Scientist: The target is the protein with UniProt accession P30636: MSKKLKPFEILEDSCASVCIWLNGEPTAISNRAENLWNKAKYRVATDGAVNEILKRKSFVEWPHIICGDFDSINKQIDTKNAKVVHLPDQDYTDLSKSVQWCLEQKTLTSWEFENIVVLGGLNGRFDHTMSTLSSLIRFVDSQTPVIVLDSRNLVLAVPTGDSNLDVNLEMTTKMCGIIPIVQKETIVSSIGLKYEMENLALEFGKLISTSNEVTTSQVFLKSSSSLIFSIELENWVYKLDSL

The starting design is a nanobody, numbered sequentially rather than by an antibody scheme: EVQLVESGGGLVQPGRSLTLSCAASGFTFSSYYYGWYRQAPGKQRELVAAIYESGKLYADSVKGRFTISRDNAKNSIYLQMNSLRPEDTALYYCARYTEGSWTSSGFDYWGQGTQVTVSS

This is the structural model for those sequences.
């Protein structure tokens, strides 16, 4: 059956989201990201993110949850009124542990949310960006979508099989990429892109789809493996007439 | 030496059909992606269609009208162009793809092109 993906719902005022702030480079966080953080139903910071949040204390709300292993930061962190959650497992990334913990709160507590939004996972050290993409693929089949966002990018995993992706054309430049990051040949068919694919083999190291463009608000993707879909966000500041 | 030679262009009336051919030589034909690009006067070269094995890609401007195909026994790639419009007028190039994305940096050899003119 076709899976419905609605990644732009995180930008709607009525959407209940968990927002996870990873340790990221300071330049990755936009006004849009700060607004998403402040409006989030649950704000979860990894231990590596606390210093960046402190630098922005006049603009961003304090986390509800600070999570991590805390081995390197315990002596220097002031958690204030945030709940501290110890996630010591060294076999998983900070993102994977944080997402898993949040998903468990739906069953273990009264947490209710529709999406997990991740800030700070797409910039800085490149190996961390690759780790973020790996975590997106790990959670691709979760009933609660995981979306990564920075100032210019909205990124999600697309599962194997048929997917219908809702795109808010007003919030995007429409430039997009379809990246076959799973280590095997990935057969893709699509409707609603400038360059339509019909059972085309994509494979990391051979052919990927960059500089494609969404042409409709409803994009169909059929894939034999999980994909990374990225789309470039419109910068609302530059679209307004400035005097 | 690697060669790609396009043929089959010409002058046709709107609504008619043409078949473009690309003959490849000097390399193992079956191992590559191939594409058709076009360039109208004063415009940038744009991807029209691509093929790898049985998989295909089409620009949305030509989907449903153009069909790309290949014949490994003849080392040839074809572009069947149906329902031609005046805006399809361009110099059409066959290209061999190496790696990356379908941008021009991913194609390492180009033919000389064949002219298609659609005029009433």
């Amino acid at each position: 059956m076709s899976k419905k993906l609605k990644p732009f719902e995180i930008l709607e005022d009525s959407c209940a989201s968990v927002c996870i702030w990873l340790n990221g480079e300071p330049t990755a966080i936009s006004n849009r990201a700060e607004n998403l953080w402040n409006k989030a139903k649950y704000r979860v910071a990894t231990d590596g993110a606390v210093n960046e949040i402190l630098k922005r204390k006049s603009f961003v709300e304090w986390p509800h949850i600070i999570c991590g292993d805390f081995d390197s930061i315990n002596k220097q962190i002031d958690t204030k009124n945030a709940k501290v959650v110890h996630l010591p497992d060294q076999d998983y990334t900070d993102l994977s542990k944080s997402v898993q913990w949040c998903l468990e709160q739906k069953t273990l507590t009264s947490w209710e949310f529709e999406n997990i939004v991740v800030l700070g996972g797409l910039n800085g050290r490149f190996d961390h960006t690759m780790s973020t993409l790996s975590s997106l693929i790990r959670f691709v089949d979760s009933q609660t979508p995981v979306i990564v966002l920075d100032s210019r990018n909205l990124v999600l995993a697309v599962p194997t099989g048929d997917s219908n992706l809702d795109v808010n054309l007003e919030m995007t430049t429409k430039m997009c990429g379809i990246i076959p990051i799973v280590q095997k040949e990935t057969i893709v068919s699509s409707i609603g892109l400038k360059y339509e694919m019909e059972n085309l083999a994509l494979e990391f190291g051979k052919l990927i789809s960059t500089s494609n463009e969404v042409t409709t608000s409803q994009v169909f993707l059929k894939s034999s493996s999980s994909l990374i879909f990225s789309i470039e966000l419109e910068n609302w500041v530059y679209k307004l007439d400035s005097l | 030496e690697v060669q790609l030679v396009e043929s089959g262009g010409g002058l046709v009336q709107p609504g008619r059909s043409l078949t473009l051919s690309c003959a490849a030589s000097g390399f193992t034909f079956s191992s590559y992606y191939y594409g058709w690009y076009r360039q109208a006067p004063g415009k940038q070269r744009e991807l029209v269609a691509a093929i790898y094995e049985s998989g295909k890609l089409y620009a949305d401007s030509v989907k449903g009208r153009f069909t790309i195909s290949r014949d490994n026994a003849k080392n040839s790639i074809y572009l069947q162009m149906n329902s031609l419009r005046p805006e399809d007028t361009a110099l059409y190039y066959c290209a061999r793809y190496t790696e990356g994305s379908w941008t021009s940096s991913g194609f390492d050899y180009w033919g000389q092109g064949t002219q298609v003119t659609v005029s009433s």

How does it sit on the target?

Colleague: Every structure and binding effect here is computed, and none is measured. The binder's K56 and Y58 in CDR2, and framework D60, form backbone hydrogen bonds with target E198, E196 and K194. Binder L47, L57, A59 and W102 gather around target Y195. In CDR3, G100 pairs with the backbone of target K206 and I208, while S101 hydrogen-bonds to target T210.

Scientist: Rank the variant with Y33W, K56A and A59V against the start. Which binds more strongly?

Colleague: Neither; they look equivalent in the predictions, so the start remains the current lead. In CDR1, W33 gives up tyrosine's hydrogen bond to the target A201 backbone and lies against K206 as well as L207. Binder V59 reaches target K194, and A56 keeps the bond to target E198, which needs only backbone atoms. Gains and losses may cancel.

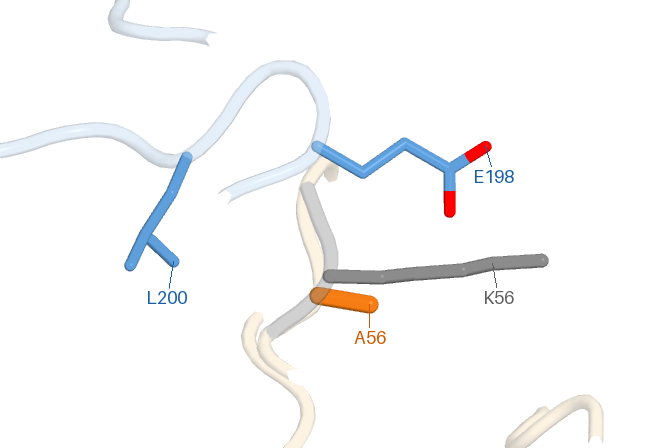
K56A near target E198 and L200, with the old side chain gray, the new one orange and target residues blue. The close-ups each come from a single predicted structure, whose polar contacts are dashed; some don't hold up in repeat predictions, and the text doesn't count them.

Scientist: Is Y52T an upgrade or a downgrade?

Colleague: A large predicted downgrade, and it is dropped. In CDR2, Y52 only grazes target L200 and A201. Threonine does settle against L200, but binder Y33 loses target L207 and binder W102 loses target S209. The aromatic ring may support the surrounding interface in a way that a small side chain cannot.

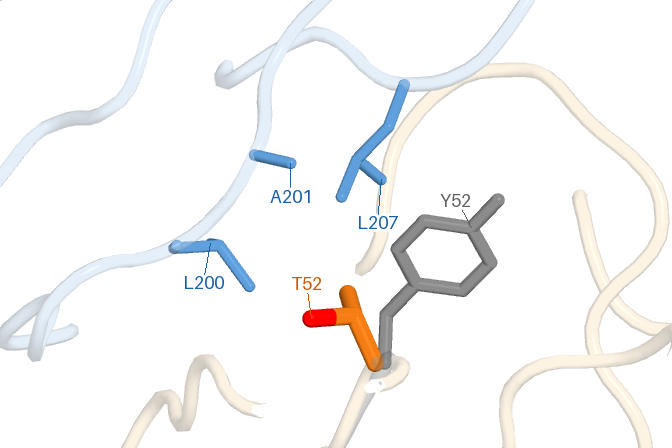
Y52T with target L200, A201 and L207.

Scientist: Is L57N with S101D bad news for binding?

Colleague: Yes, predicted binding suffers badly, so the start stays. Binder L57 originally rests against target Y195 and L200, and S101 bonds to target T210, but the variant cannot be placed reliably. A polar amide may suit that hydrophobic patch poorly, or the new charge may disturb CDR3. Neither mutation can be blamed alone.

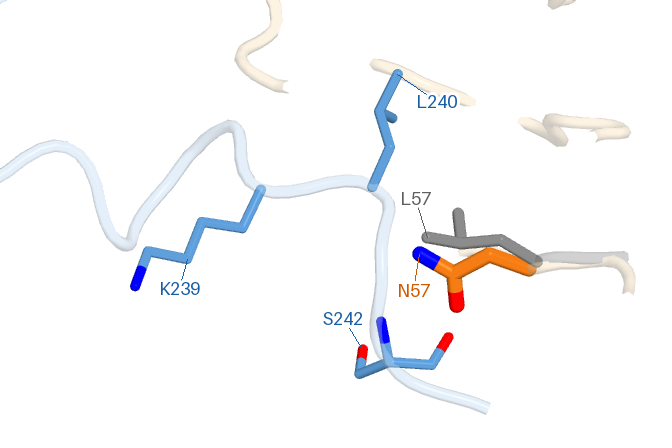
L57N, with the old binder laid onto the new pose and target K239, L240 and S242 drawn.

Scientist: What's the likely effect of S54R with E99T?

Colleague: Likely no real change in predicted binding, and neither is kept. In CDR2, S54 has no lasting contact, whereas arginine forms a salt bridge with target E185, touches I187 and A201, and pairs with the A201 backbone. In CDR3, position 99 only brushes the target with either residue. Plausible new contacts do not guarantee a gain.

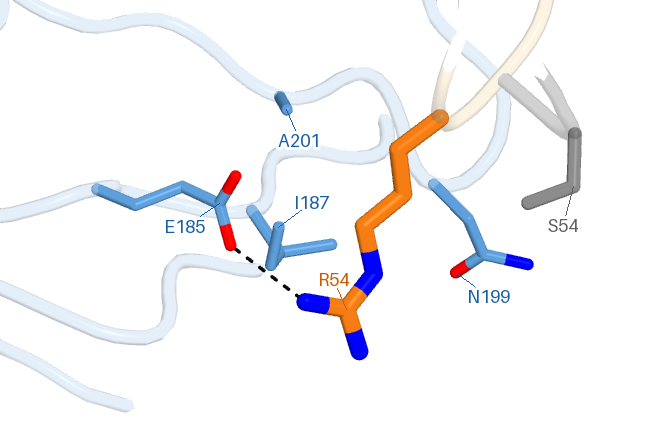
S54R near target E185, I187, N199 and A201, with the old binder laid onto the new pose.

Scientist: Which binds more strongly, the current lead or a variant with S54K, K63R and E99T?

Colleague: The variant is predicted to be stronger and becomes the current lead. Unlike serine, binder K54 forms a salt bridge with target E185 and a backbone bond with A201. Framework R63 stays against target E196 and adds a hydrogen bond to the S190 backbone, while binder T99 has no steady partner. Binder Y52 now leans on target L200 and L207, though binder Y33, Y58 and A59 lose some packing. The previous variant makes similar contacts at 54 without a gain, so K63R may matter, but it is not isolated.

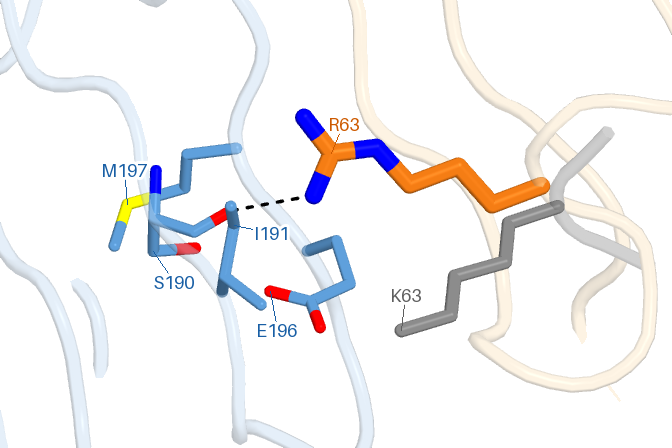
K63R with target S190, I191, E196 and M197.

Scientist: Is S104D an upgrade or a downgrade?

Colleague: Neither; the prediction is a sideways move, and the current lead stands. This CDR3 position holds no steady contact as serine or aspartate, so the charge seems to have little to act on.

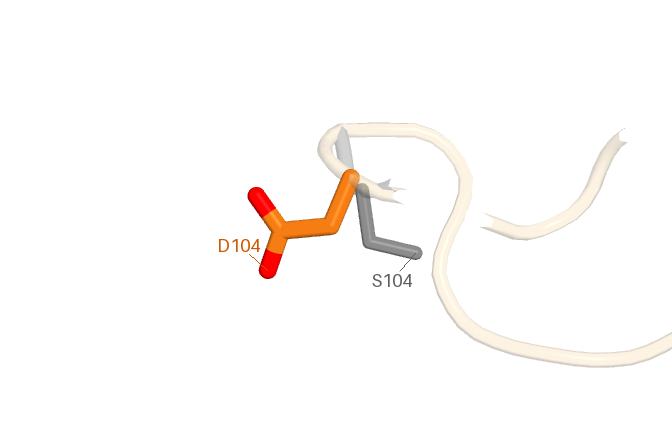
S104D, with no target residue close enough to be drawn.

Scientist: Is T103V with S104D bad news?

Colleague: No, good news: predicted binding rises, and both mutations carry forward. Binder T103 only skims target Y195, T210 and S211, whereas valine nestles against Y195. Replacing a hydroxyl with a methyl plausibly suits that aromatic surface. Binder W102 gains a hydrogen bond to the target T210 backbone while losing L200, and binder D104 just brushes target T210 and S211. Since S104D alone is neutral, valine is the likely source of the gain.

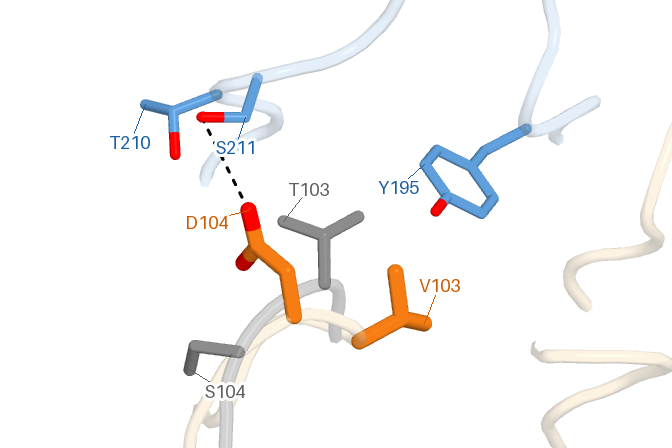
T103V and S104D with target Y195, T210 and S211.

Scientist: What's the likely effect of K56R with D104S?

Colleague: No real change is expected, so the current lead is unchanged. Binder R56 makes the same backbone bond to target E198 as lysine and alanine do. Serine at 104 gives up only faint contacts, which supports the idea that the aspartate is dispensable.

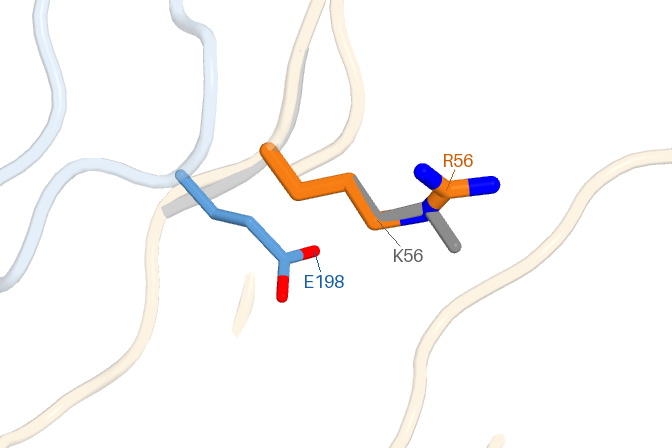
K56R beside target E198.

Scientist: Rank S31D, A59V, D104S and S105E together against the current lead.

Colleague: The variant appears slightly stronger in the predictions and takes over as the current lead. Binder D31 in CDR1, and S104 and E105 in CDR3, have no stable target contact. Binder V59 grazes target K194, just as alanine does. The contacts do not explain this small gain.

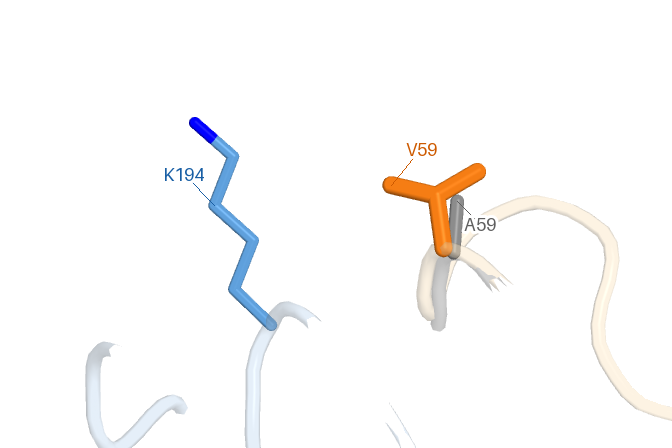
A59V beside target K194.

Scientist: Is L57E with Y58H an upgrade or a downgrade?

Colleague: A predicted downgrade, so it is set aside. Binder E57 still meets target Y195 but loses leucine's contact with L200. Binder H58 keeps the backbone bond to target E196 and adds hydrogen bonds to E196 and E198. Contacts also shift elsewhere, with binder R63 losing target E196 and binder W102 losing target S209. A charge on a hydrophobic patch, near target glutamates, may cost more than histidine returns. Both variants that replace L57 fare worse, though each carries a second mutation.

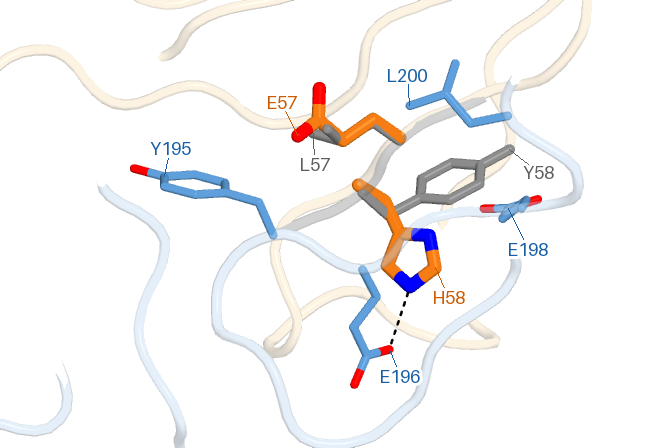
Y58H and L57E with target Y195, E196, E198 and L200.

Scientist: Are T99S, S101T and S104A bad news for binding?

Colleague: No, the predicted news is neutral, and none is kept. In the current lead, S101 only just reaches target L207, while threonine there makes a backbone bond with I208. Binder S99 and A104 have no steady partners. Binder R63 gains target I191, but binder W102 loses target L207, so this may be an even trade.

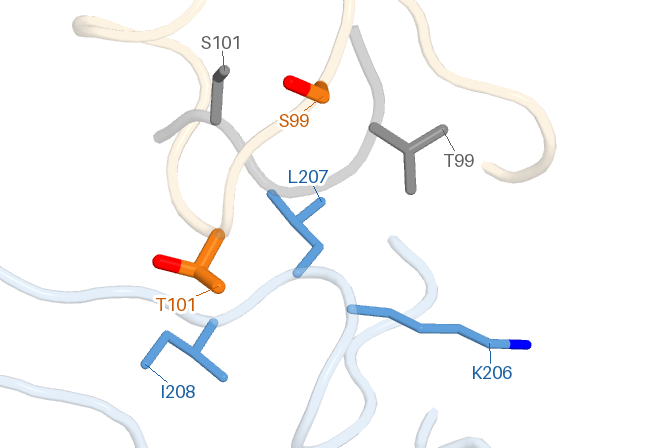
S101T and T99S near target K206, L207 and I208, with the old binder laid onto the new pose.

Scientist: What's the likely effect of T98P, T99S and E105S?

Colleague: Likely a slight loss in predicted binding, so the current lead stays. None of these CDR3 residues holds the target firmly before or after. Position 99 loses a faint touch on target K206, and binder Y58 gains contact with target E198. Proline might constrain the loop, or the lost charge might matter, but the contacts leave the cause open.

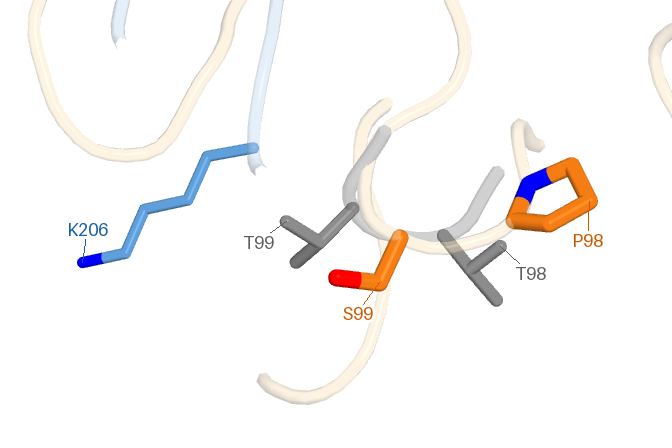
T99S and T98P near target K206.

Scientist: Which binds more strongly, the current lead or a variant with Y97F, T99S and S101V?

Colleague: Neither; they are modelled as equivalent, and the current lead is retained. Binder position 97 has no steady contact with either ring, S99 loses the light touch on target K206, and V101 skims target L207 as serine does. Binder R63 and W102 pick up target I191 and L200, respectively, without evident benefit.

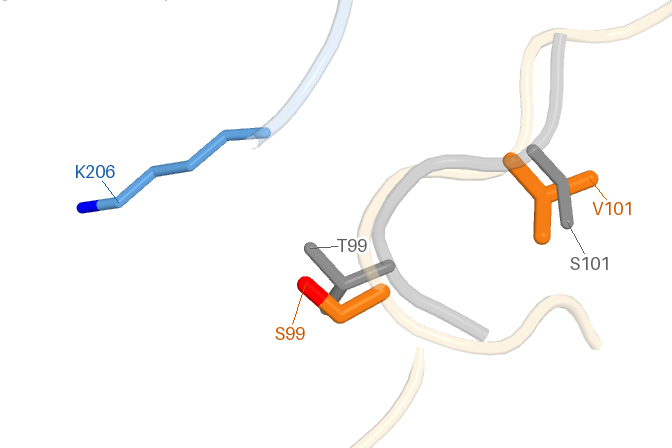
S101V and T99S near target K206.

Scientist: Is K54T an upgrade or a downgrade?

Colleague: Neither; it is a predicted sideways move, and lysine stays. Threonine loses the salt bridge to target E185 but keeps both the packing and the backbone bond with A201. Neighboring binder G55 gains a backbone bond to target N199. The salt bridge therefore seems dispensable, or at least replaceable.

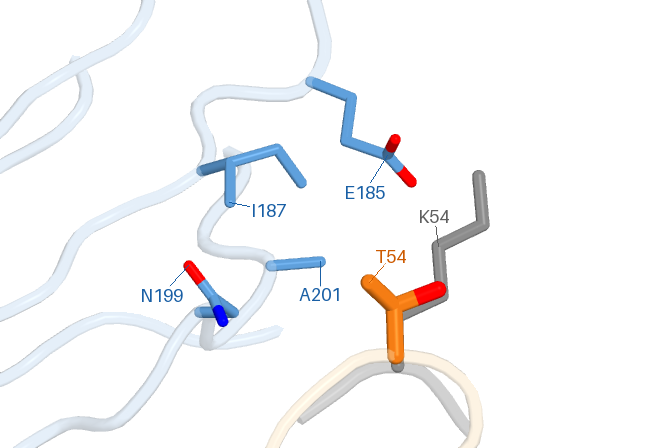
K54T with target E185, I187, N199 and A201.

Scientist: Which design is best overall?

Colleague: The current lead, carrying S31D, S54K, A59V, K63R, E99T, T103V and S105E. It is predicted to bind far better than the start, and its interface is modelled with confidence.

Its sequence is: EVQLVESGGGLVQPGRSLTLSCAASGFTFSDYYYGWYRQAPGKQRELVAAIYEKGKLYVDSVRGRFTISRDNAKNSIYLQMNSLRPEDTALYYCARYTTGSWVSEGFDYWGQGTQVTVSS

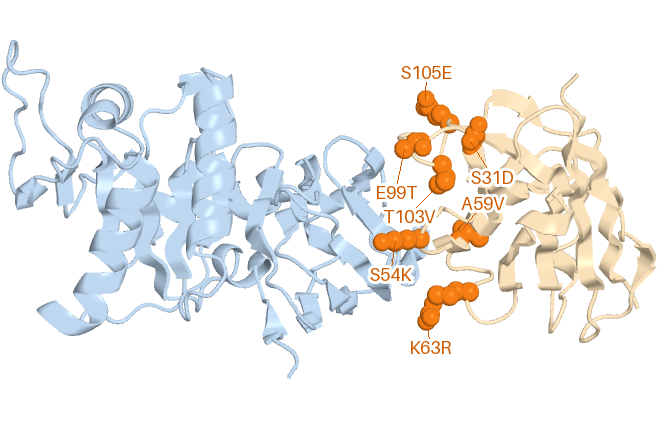
The whole final complex, with the target pale blue, the binder pale orange and side chains that differ from the start as orange spheres.

Scientist: So what does this target want from a binder?

Colleague: The predictions favor backbone pairing beside a hydrophobic cluster. Binder positions 54, 56, 58 and 60 pair with target A201, E198, E196 and K194, and binder G100 pairs with target K206. Several side chains serve at 54 and 56, consistent with the backbone doing much of the work.

Side chains seem to matter more around target Y195, L200 and L207. There the favored binder has leucines at 47 and 57, tyrosine at 52, tryptophan at 102 and a small hydrophobic valine at 103, although L47 and W102 are never varied. Arginine at binder 63, against target E196, belongs to a favored combination.

The predictions argue against shrinking binder Y52 to threonine and, less directly, against polar or charged residues at 57 and perhaps proline at 98. They give little reason to chase extra salt bridges or hydrogen bonds at the expense of that hydrophobic cluster.